Target, a PTS EIIA type-4 domain-containing protein from Bacillota: MIGLIVTGHANFGSGMTSSVNLIAGEQEAYRYVDFLPTYGTEELTEEIAKAMDELKDCEGIIIFTDLMGGSPFNVAASLGHGKENVRIVAGTNLPMLVEIVMSRKFMDDLDGLVESVLETGKEQVTKYEFKQVVQEESEDGI

Starting binder, a 94-residue minibinder: SELDRVFGPKKPVSSDRTLKEVPNDSPAAIKANIFARFMLRNYPAISKIRLEKESPTVFRADLLLVYEEGGERKKEKRRVIFRVKDGELTVEIQ

The two are predicted to dock like this:
């Protein structure tokens, strides 16, 4: 099982987790860490390290963070540095999390999981189009 | 995984890849659509997926595979059933 940690500023971790729980149910091998306004980087480091330790029996860990270059990202990168089975992702959105909680049960390739979820995150950032696109049906019966 | 065994070893032929989704009108439908996109992205031999809702918790995925085997281009139709139980998605390859 690939373990998951979701961390970000304020209630990013708990807020995203509440949405994941609604859509996909409560998840095993899943932790979140909120970088609360009253916390310094020392408290954040301790909480992320604790979450990583609680997931130490997982085959790998993916740490999802809100903002690239923010303290959650930098701390996760520092804690994961030199670890073959840890990956750090920034710019996390809800479609990425809903995908990973399902896809980690079907794929063991840590880099493949990360690359797929990154593409999902980019693809799902879009806008409403007022025109409907006419879709062509396949001639081969699919 | 079972998906990797069935869909992973085929050599893809470059083609447009399409997905016909179901309406995102429930958590189960949301998960089915997301997982179909995941399959299309991660198994390049799959050129088309058409989802249909069988029930509130069961979805049929009709797949078209286009791949090369032994120097020959091949098209193959497969069916996969997505089942959602207690928030968990399971996959049955037919």

Proteins of the EIIA family relay phosphate during bacterial sugar uptake. The site on this target had three parts. Its helices supplied a nonpolar surface (I23, P95, V98, M102, F106) edged by acids (E99, E119, E123) and one base, K105. Its C-terminal tail added E136, E137, S138, D140 and I142.

The binder covered the helices mainly with its own helix 2, residues P27 to N42, while its strands carried K48, R50, L64 and K77 to the tail. Both the structures and the verdicts below came from computation; no binding was ever measured. Each mutant was compared with the incumbent, the best design up to that point, and replaced it only if predicted to be better.

## Mutant 1: F35L, N42T, L64Y, G87I

Four swaps came together. In the binder's helix 2, F35 lay against the target's M102 and F106, and N42 touched M107 and hydrogen-bonded to S116. On strand 3, L64 met the tail at D140 and I142. G87, in a loop, was only marginally near A24.

The mutant was predicted to bind about as tightly as the starting design, which stayed the incumbent. L35 kept F106 but lost M102, T42 lost the hydrogen bond, and Y64 lost the tail. I87 gained contact with G25. K48 also lost its polar links to S138 and D140. Gains and losses may have offset each other, but the swaps cannot be separated.

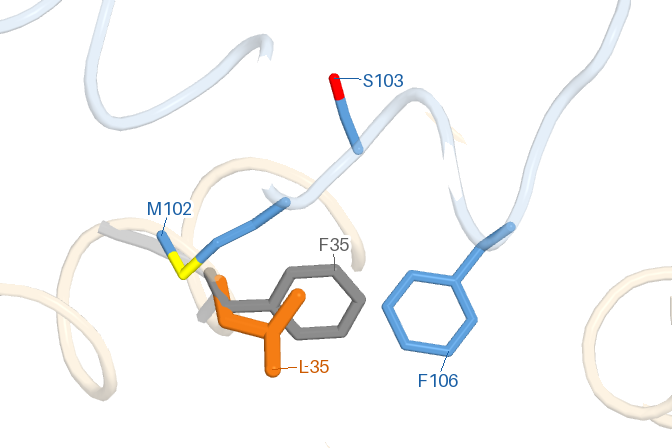
Close-up of F35L, with the old side chain in gray, the new one in orange and the target's M102, S103 and F106 in blue. Only one of the repeated predictions is pictured each time, with dashes for its possible hydrogen bonds; the text goes by what most predictions agree on, which may be fewer bonds.

## Mutant 2: R50Y

R50, on the binder's strand 2, rested against I142 in the target's tail. The swap R50→Y replaced a long, charged side chain with an aromatic one.

The predicted effect was neutral, and the incumbent stayed. Y50 held no lasting contact with the target, and neighboring K48 lost its links to S138, D140 and I142. That so much tail contact could vanish without a penalty suggests that this edge contributed little to the predicted affinity.

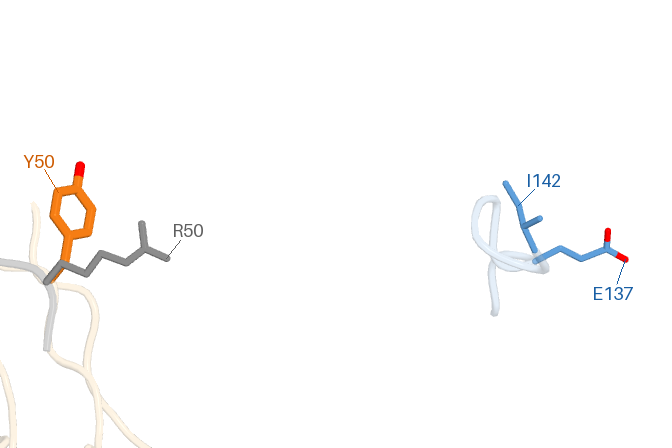
Close-up of R50Y beside the target's E137 and I142.

## Mutant 3: K31Q

K31, on helix 2, hydrogen-bonded through its side chain to the backbone of the target's I23 and also touched A24 and M102. The swap K31→Q removed the positive charge but kept a polar side chain.

This mutant was predicted to stabilize the complex, and it became the incumbent. Q31 kept the hydrogen bond and the old contacts, and added contact with the side chain of I23. A likely reason is that a neutral side chain is easier to bury against nonpolar I23 and M102 than a charged one.

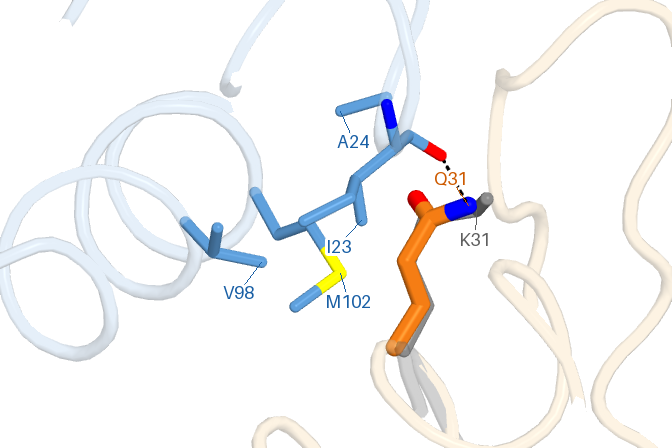
Close-up of K31Q beside the target's I23, A24, V98 and M102.

## Mutant 4: Q31L, I34L, S47V, L89I

The new Q31 was swapped for leucine, alongside three other changes. I34, on helix 2, touched the target's V98, E99 and M102. L89, on strand 5, touched M102. S47, on strand 2, had no steady contact with the target.

Together the swaps were computed to be unfavorable, so the incumbent stayed. L31 still reached I23, A24 and M102 but could no longer hydrogen-bond to the I23 backbone. L34 kept only V98, I89 added F106, and V47 remained out of contact. The lost hydrogen bond is one possible cause, though four simultaneous swaps leave the blame open.

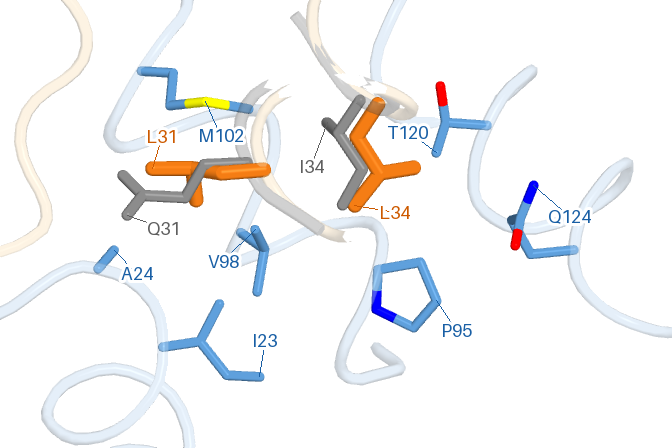
Close-up of Q31L and I34L beside the target's I23, A24, P95, V98, M102, T120 and Q124.

## Mutant 5: I34L

Here one of those swaps was made alone, I34→L, on the incumbent that carried Q31. The old isoleucine touched V98, E99 and M102 on the target.

By itself, the change was predicted to make the binder hold more tightly, and the mutant became the incumbent. L34 touched P95 and V98, giving up E99 and M102. Leucine's different branching may fit this nonpolar patch better. The result also implies that the trouble in the previous mutant came from the other swaps or from their combination.

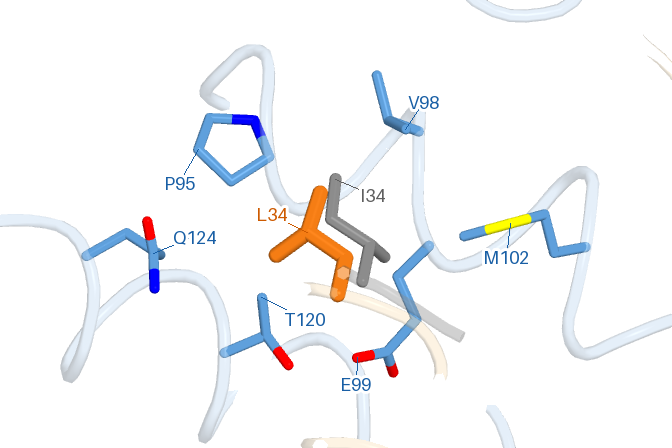
Close-up of I34L beside the target's P95, V98, E99, M102, T120 and Q124.

## Mutant 6: Q31R, R37H, K48Y, E88Q

These four swaps all altered charge or polarity. Q31 bound the I23 backbone and touched I23, A24 and M102. R37, also on helix 2, formed a salt bridge with the target's E123. K48 touched I142, and E88, on strand 5, paired with K105.

The predicted effect was strongly negative, and the incumbent stayed. R31 kept every contact Q31 had made, while H37 and Y48 lost theirs, and Q88 kept only a hydrogen bond to K105. Weakened charge pairing with E123 and K105 is a plausible cause, but no single swap can be blamed.

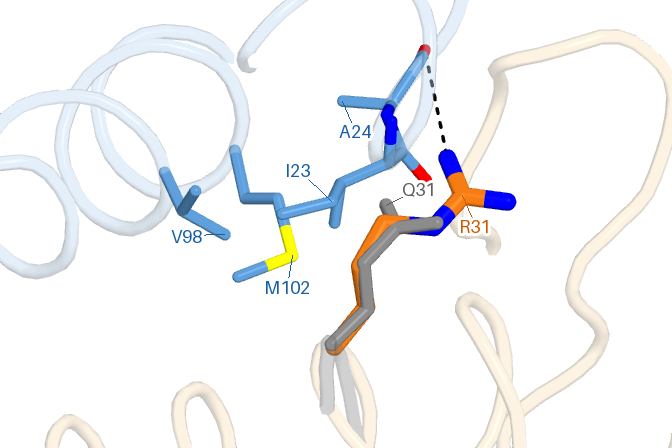
Close-up of Q31R beside the target's I23, A24, V98 and M102.

## Mutant 7: K20R

K20, on the binder's strand 1, had no steady contact with the target. The swap K20→R preserved its positive charge.

The mutant was computed to be no better and no worse, so the incumbent stayed. R20 found no steady partner either, although I30, on helix 2, lost its contact with I23. Exchanging one base for another away from any firm contact would be expected to matter little.

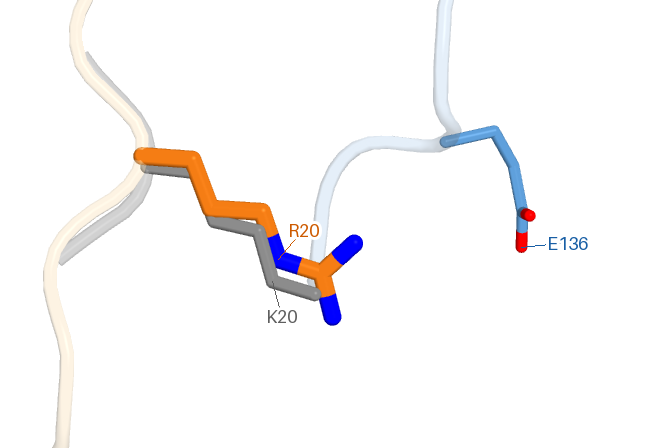
Close-up of K20R beside the target's E136.

## Mutant 8: V66E

V66, on strand 3, touched nothing on the target. V66→E put a negative charge in place of a nonpolar side chain.

Predicted binding was essentially unchanged, and the incumbent stayed. E66 also stayed clear of the target, which fits the flat result.

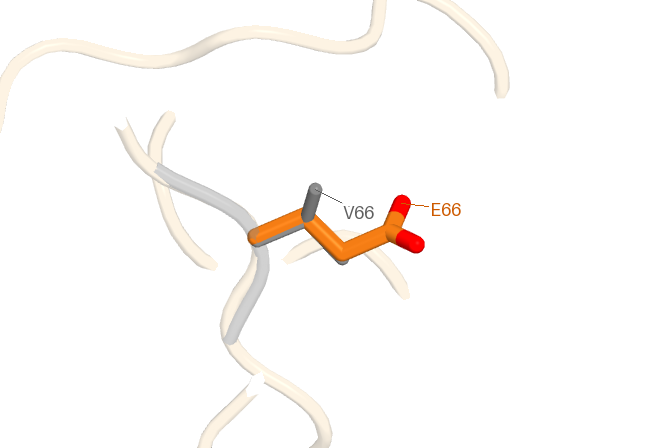
Close-up of V66E, where no target residue is close enough to be drawn.

## Mutant 9: F35Y

F35, on helix 2, lay against the target's M102 and F106. F35→Y kept the aromatic ring and added one hydroxyl group.

That small addition was predicted to destabilize the complex severely, and the incumbent stayed. Y35 still touched M102 and F106, but the binder's S1 and L3 both lost contact with F106. The polar hydroxyl may be poorly suited to such nonpolar surroundings.

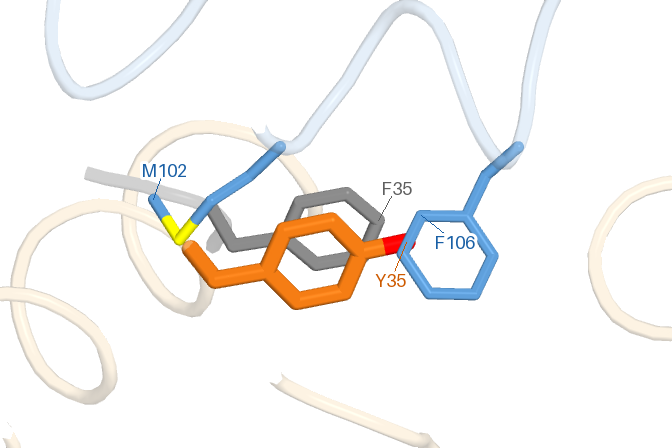
Close-up of F35Y beside the target's M102 and F106.

## Mutant 10: K77Y

K77, on strand 4, hydrogen-bonded through its side chain to the backbone of the target's D140. K77→Y traded that flexible base for an aromatic ring.

No meaningful change in binding was predicted, and the incumbent stayed. Y77 only grazed D140, and I30 lost its contact with I23. The K77 hydrogen bond therefore appears to have been dispensable in the model.

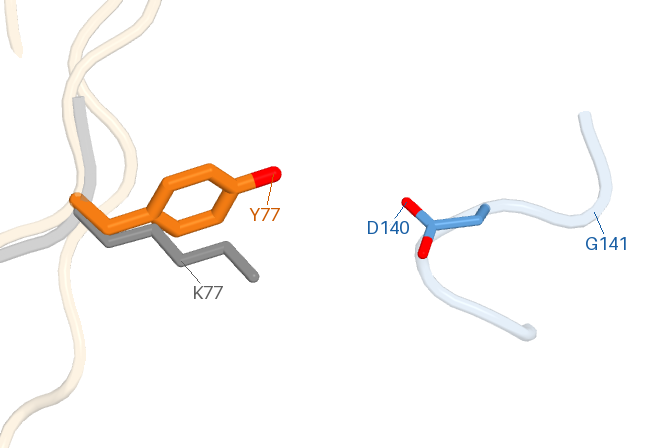
Close-up of K77Y beside the target's D140 and G141.

## Mutant 11: K20Q, L34E, F38M, R50T

Two of these swaps fell on helix 2, where L34 touched P95 and V98, and F38 touched E99, S103 and M107. The others were at K20, which had no steady contact, and R50, which met I142.

The mutant was predicted to bind far more weakly, leaving the incumbent in place. The model no longer placed the binder reliably, so no new contacts can be read. A negative charge at position 34, near nonpolar P95 and V98 and acidic E99, is a reasonable suspect, but the swaps were not separated.

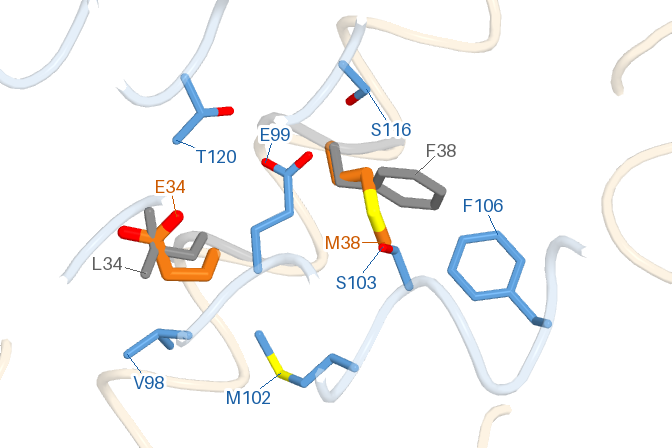
Close-up of L34E and F38M beside the target's V98, E99, M102, S103, F106, S116 and T120.

## Mutant 12: P27F

P27, at the start of helix 2, touched the target's I23. P27→F offered a larger, aromatic surface.

The predicted effect was close to nil, and the incumbent stayed. F27 reached L22 as well as I23, but I30 lost I23 and Q31 lost its hydrogen bond to the I23 backbone. The added nonpolar contact may simply have paid for those losses.

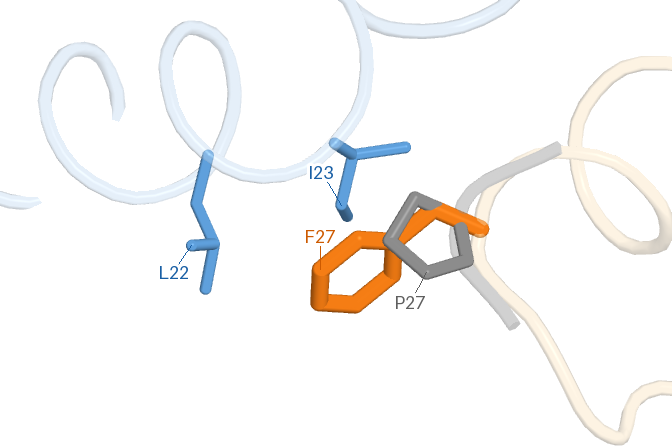
Close-up of P27F beside the target's L22 and I23.

## Mutant 13: N42K

N42, near the end of helix 2, touched M107 and hydrogen-bonded to S116 on the target. N42→K introduced a longer, positively charged side chain.

The swap was computed to be neutral, so the incumbent stayed. K42 kept M107 but lost S116. Elsewhere, S1 lost F106 and F38 lost E99. The contacts do not explain why these losses carried no predicted cost.

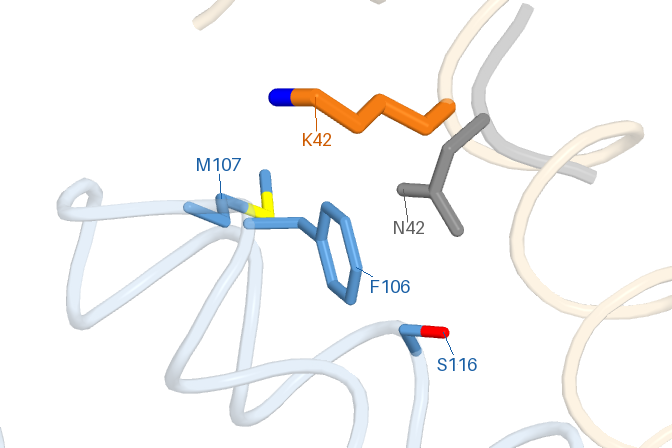
Close-up of N42K beside the target's F106, M107 and S116.

## Mutant 14: L34Y, R41N, R50K, K77Y

L34 touched P95 and V98. R41, also on helix 2, formed salt bridges with the target's E99 and E123 and hydrogen bonds with S116 and T120. R50 met I142, and K77 bonded to the D140 backbone.

Together these swaps were computed to be highly unfavorable, and the incumbent stayed. Y34 kept its contacts and gained a hydrogen bond to Q124, and Y77 kept its bond and added contact with D140 and I142. K50 was left with a marginal touch on I142. N41 lost both salt bridges and both hydrogen bonds, probably because it is shorter and uncharged. That is the largest visible loss, though not proof of the cause.

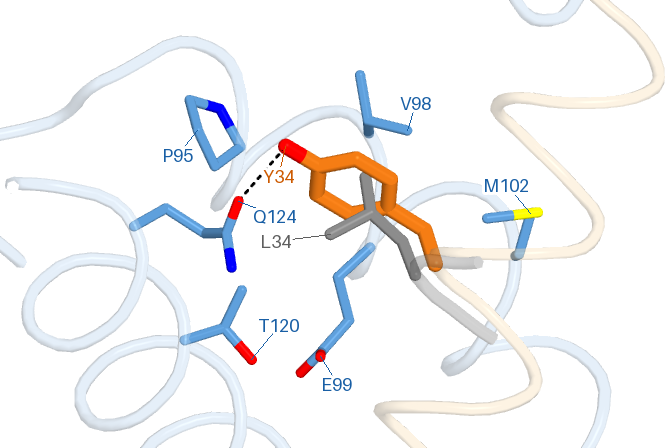
Close-up of L34Y beside the target's P95, V98, E99, M102, T120 and Q124.

## Mutant 15: F35D

Position 35 was changed again, this time F35→D. The phenylalanine still lay against M102 and F106, and aspartate is small and negatively charged.

A large loss of binding was predicted, and the incumbent stayed. The binder had no dependable placement in the model, so its contacts cannot be compared. Putting a charge where a nonpolar ring had met nonpolar residues is the likely fault.

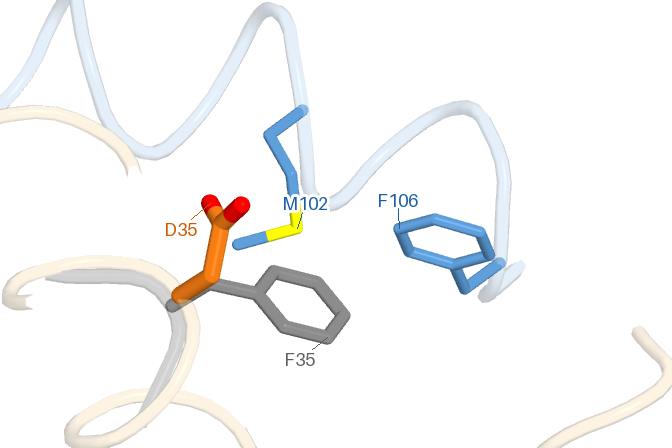
Close-up of F35D beside the target's M102 and F106.

## Mutant 16: R50N

R50, on strand 2, touched I142. R50→N gave a shorter, neutral, polar side chain.

The mutant was predicted to match the incumbent, which stayed. N50 made no steady contact with the target. As with tyrosine here, losing the arginine's contact had no visible predicted cost.

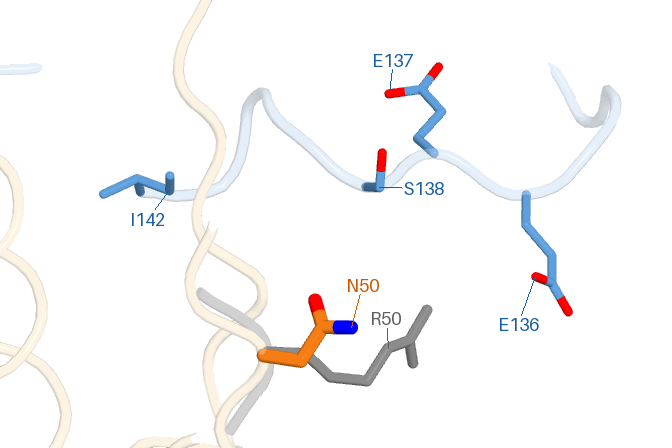
Close-up of R50N beside the target's E136, E137, S138 and I142.

## Mutant 17: D4S, K20R, P27F, N42S

Two earlier swaps, K20R and P27F, returned with two new ones. D4, on helix 1, was marginally near F106. K20 had no steady contact, P27 touched I23, and N42 touched M107 and bonded to S116.

As a set, the swaps were predicted to improve binding, and the mutant became the incumbent. R20 now hydrogen-bonded to the backbone of E136, and F27 touched L22 and I23. S4 remained marginal, S42 lost most of its contact, and I30 and Q31 lost their links to I23. K20R and P27F had each been neutral alone, so the gain may lie in D4S, N42S or the combination; the contacts do not settle it.

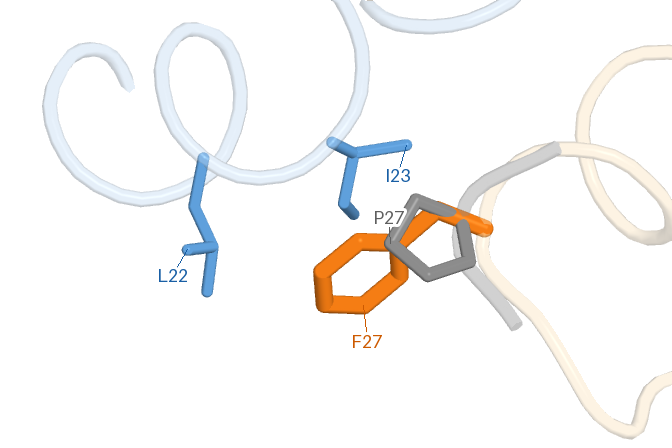
Close-up of P27F beside the target's L22 and I23.

## The final design

The last incumbent was the overall best. It carried D4S, K20R, P27F, K31Q, I34L and N42S, and was predicted to bind far more tightly than the starting design.

Final binder: SELSRVFGPKKPVSSDRTLREVPNDSFAAIQANLFARFMLRSYPAISKIRLEKESPTVFRADLLLVYEEGGERKKEKRRVIFRVKDGELTVEIQ

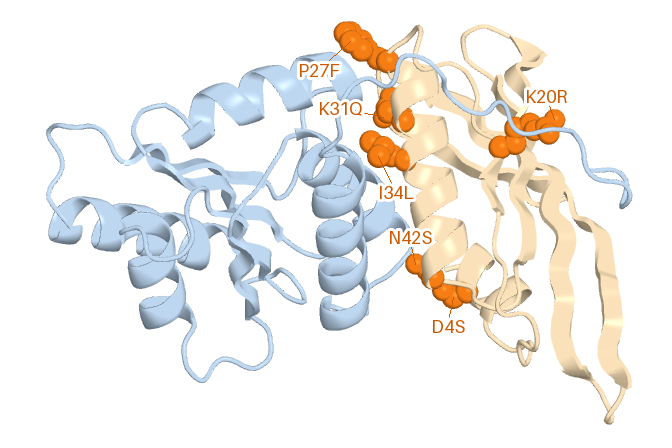
The whole final complex, with the target in pale blue, the binder in pale orange and the side chains that differ from the start as orange spheres.

## What this target wants from a binder

The predictions favored a mostly nonpolar helix 2 against the target's helices. Position 35 was the most sensitive one tested alone: it called for phenylalanine against M102 and F106, and both tyrosine and aspartate were heavily penalized. Leucine appeared there only in a neutral group of four. Position 34 favored leucine beside P95 and V98; glutamate and tyrosine appeared only in groups that fared badly.

Position 31 favored neutral, polar glutamine over lysine. Leucine and arginine there both belonged to losing groups. The hydrogen bond to I23 was not essential, since the final design lacked it.

Arginines at 41 and 37 suited the acids E99 and E123. Keeping them is prudent, although their replacements were never tested alone. F38, K48 and E88 deserve the same caution.

The edge was more forgiving. Single swaps at 50 and 77 were neutral despite lost tail contacts, as was lysine at 42. Phenylalanine at 27 and arginine at 20 were harmless alone and part of a winning set. Above all, the predictions advise against placing polar or charged groups in the nonpolar center, and against judging a swap by its contact list alone.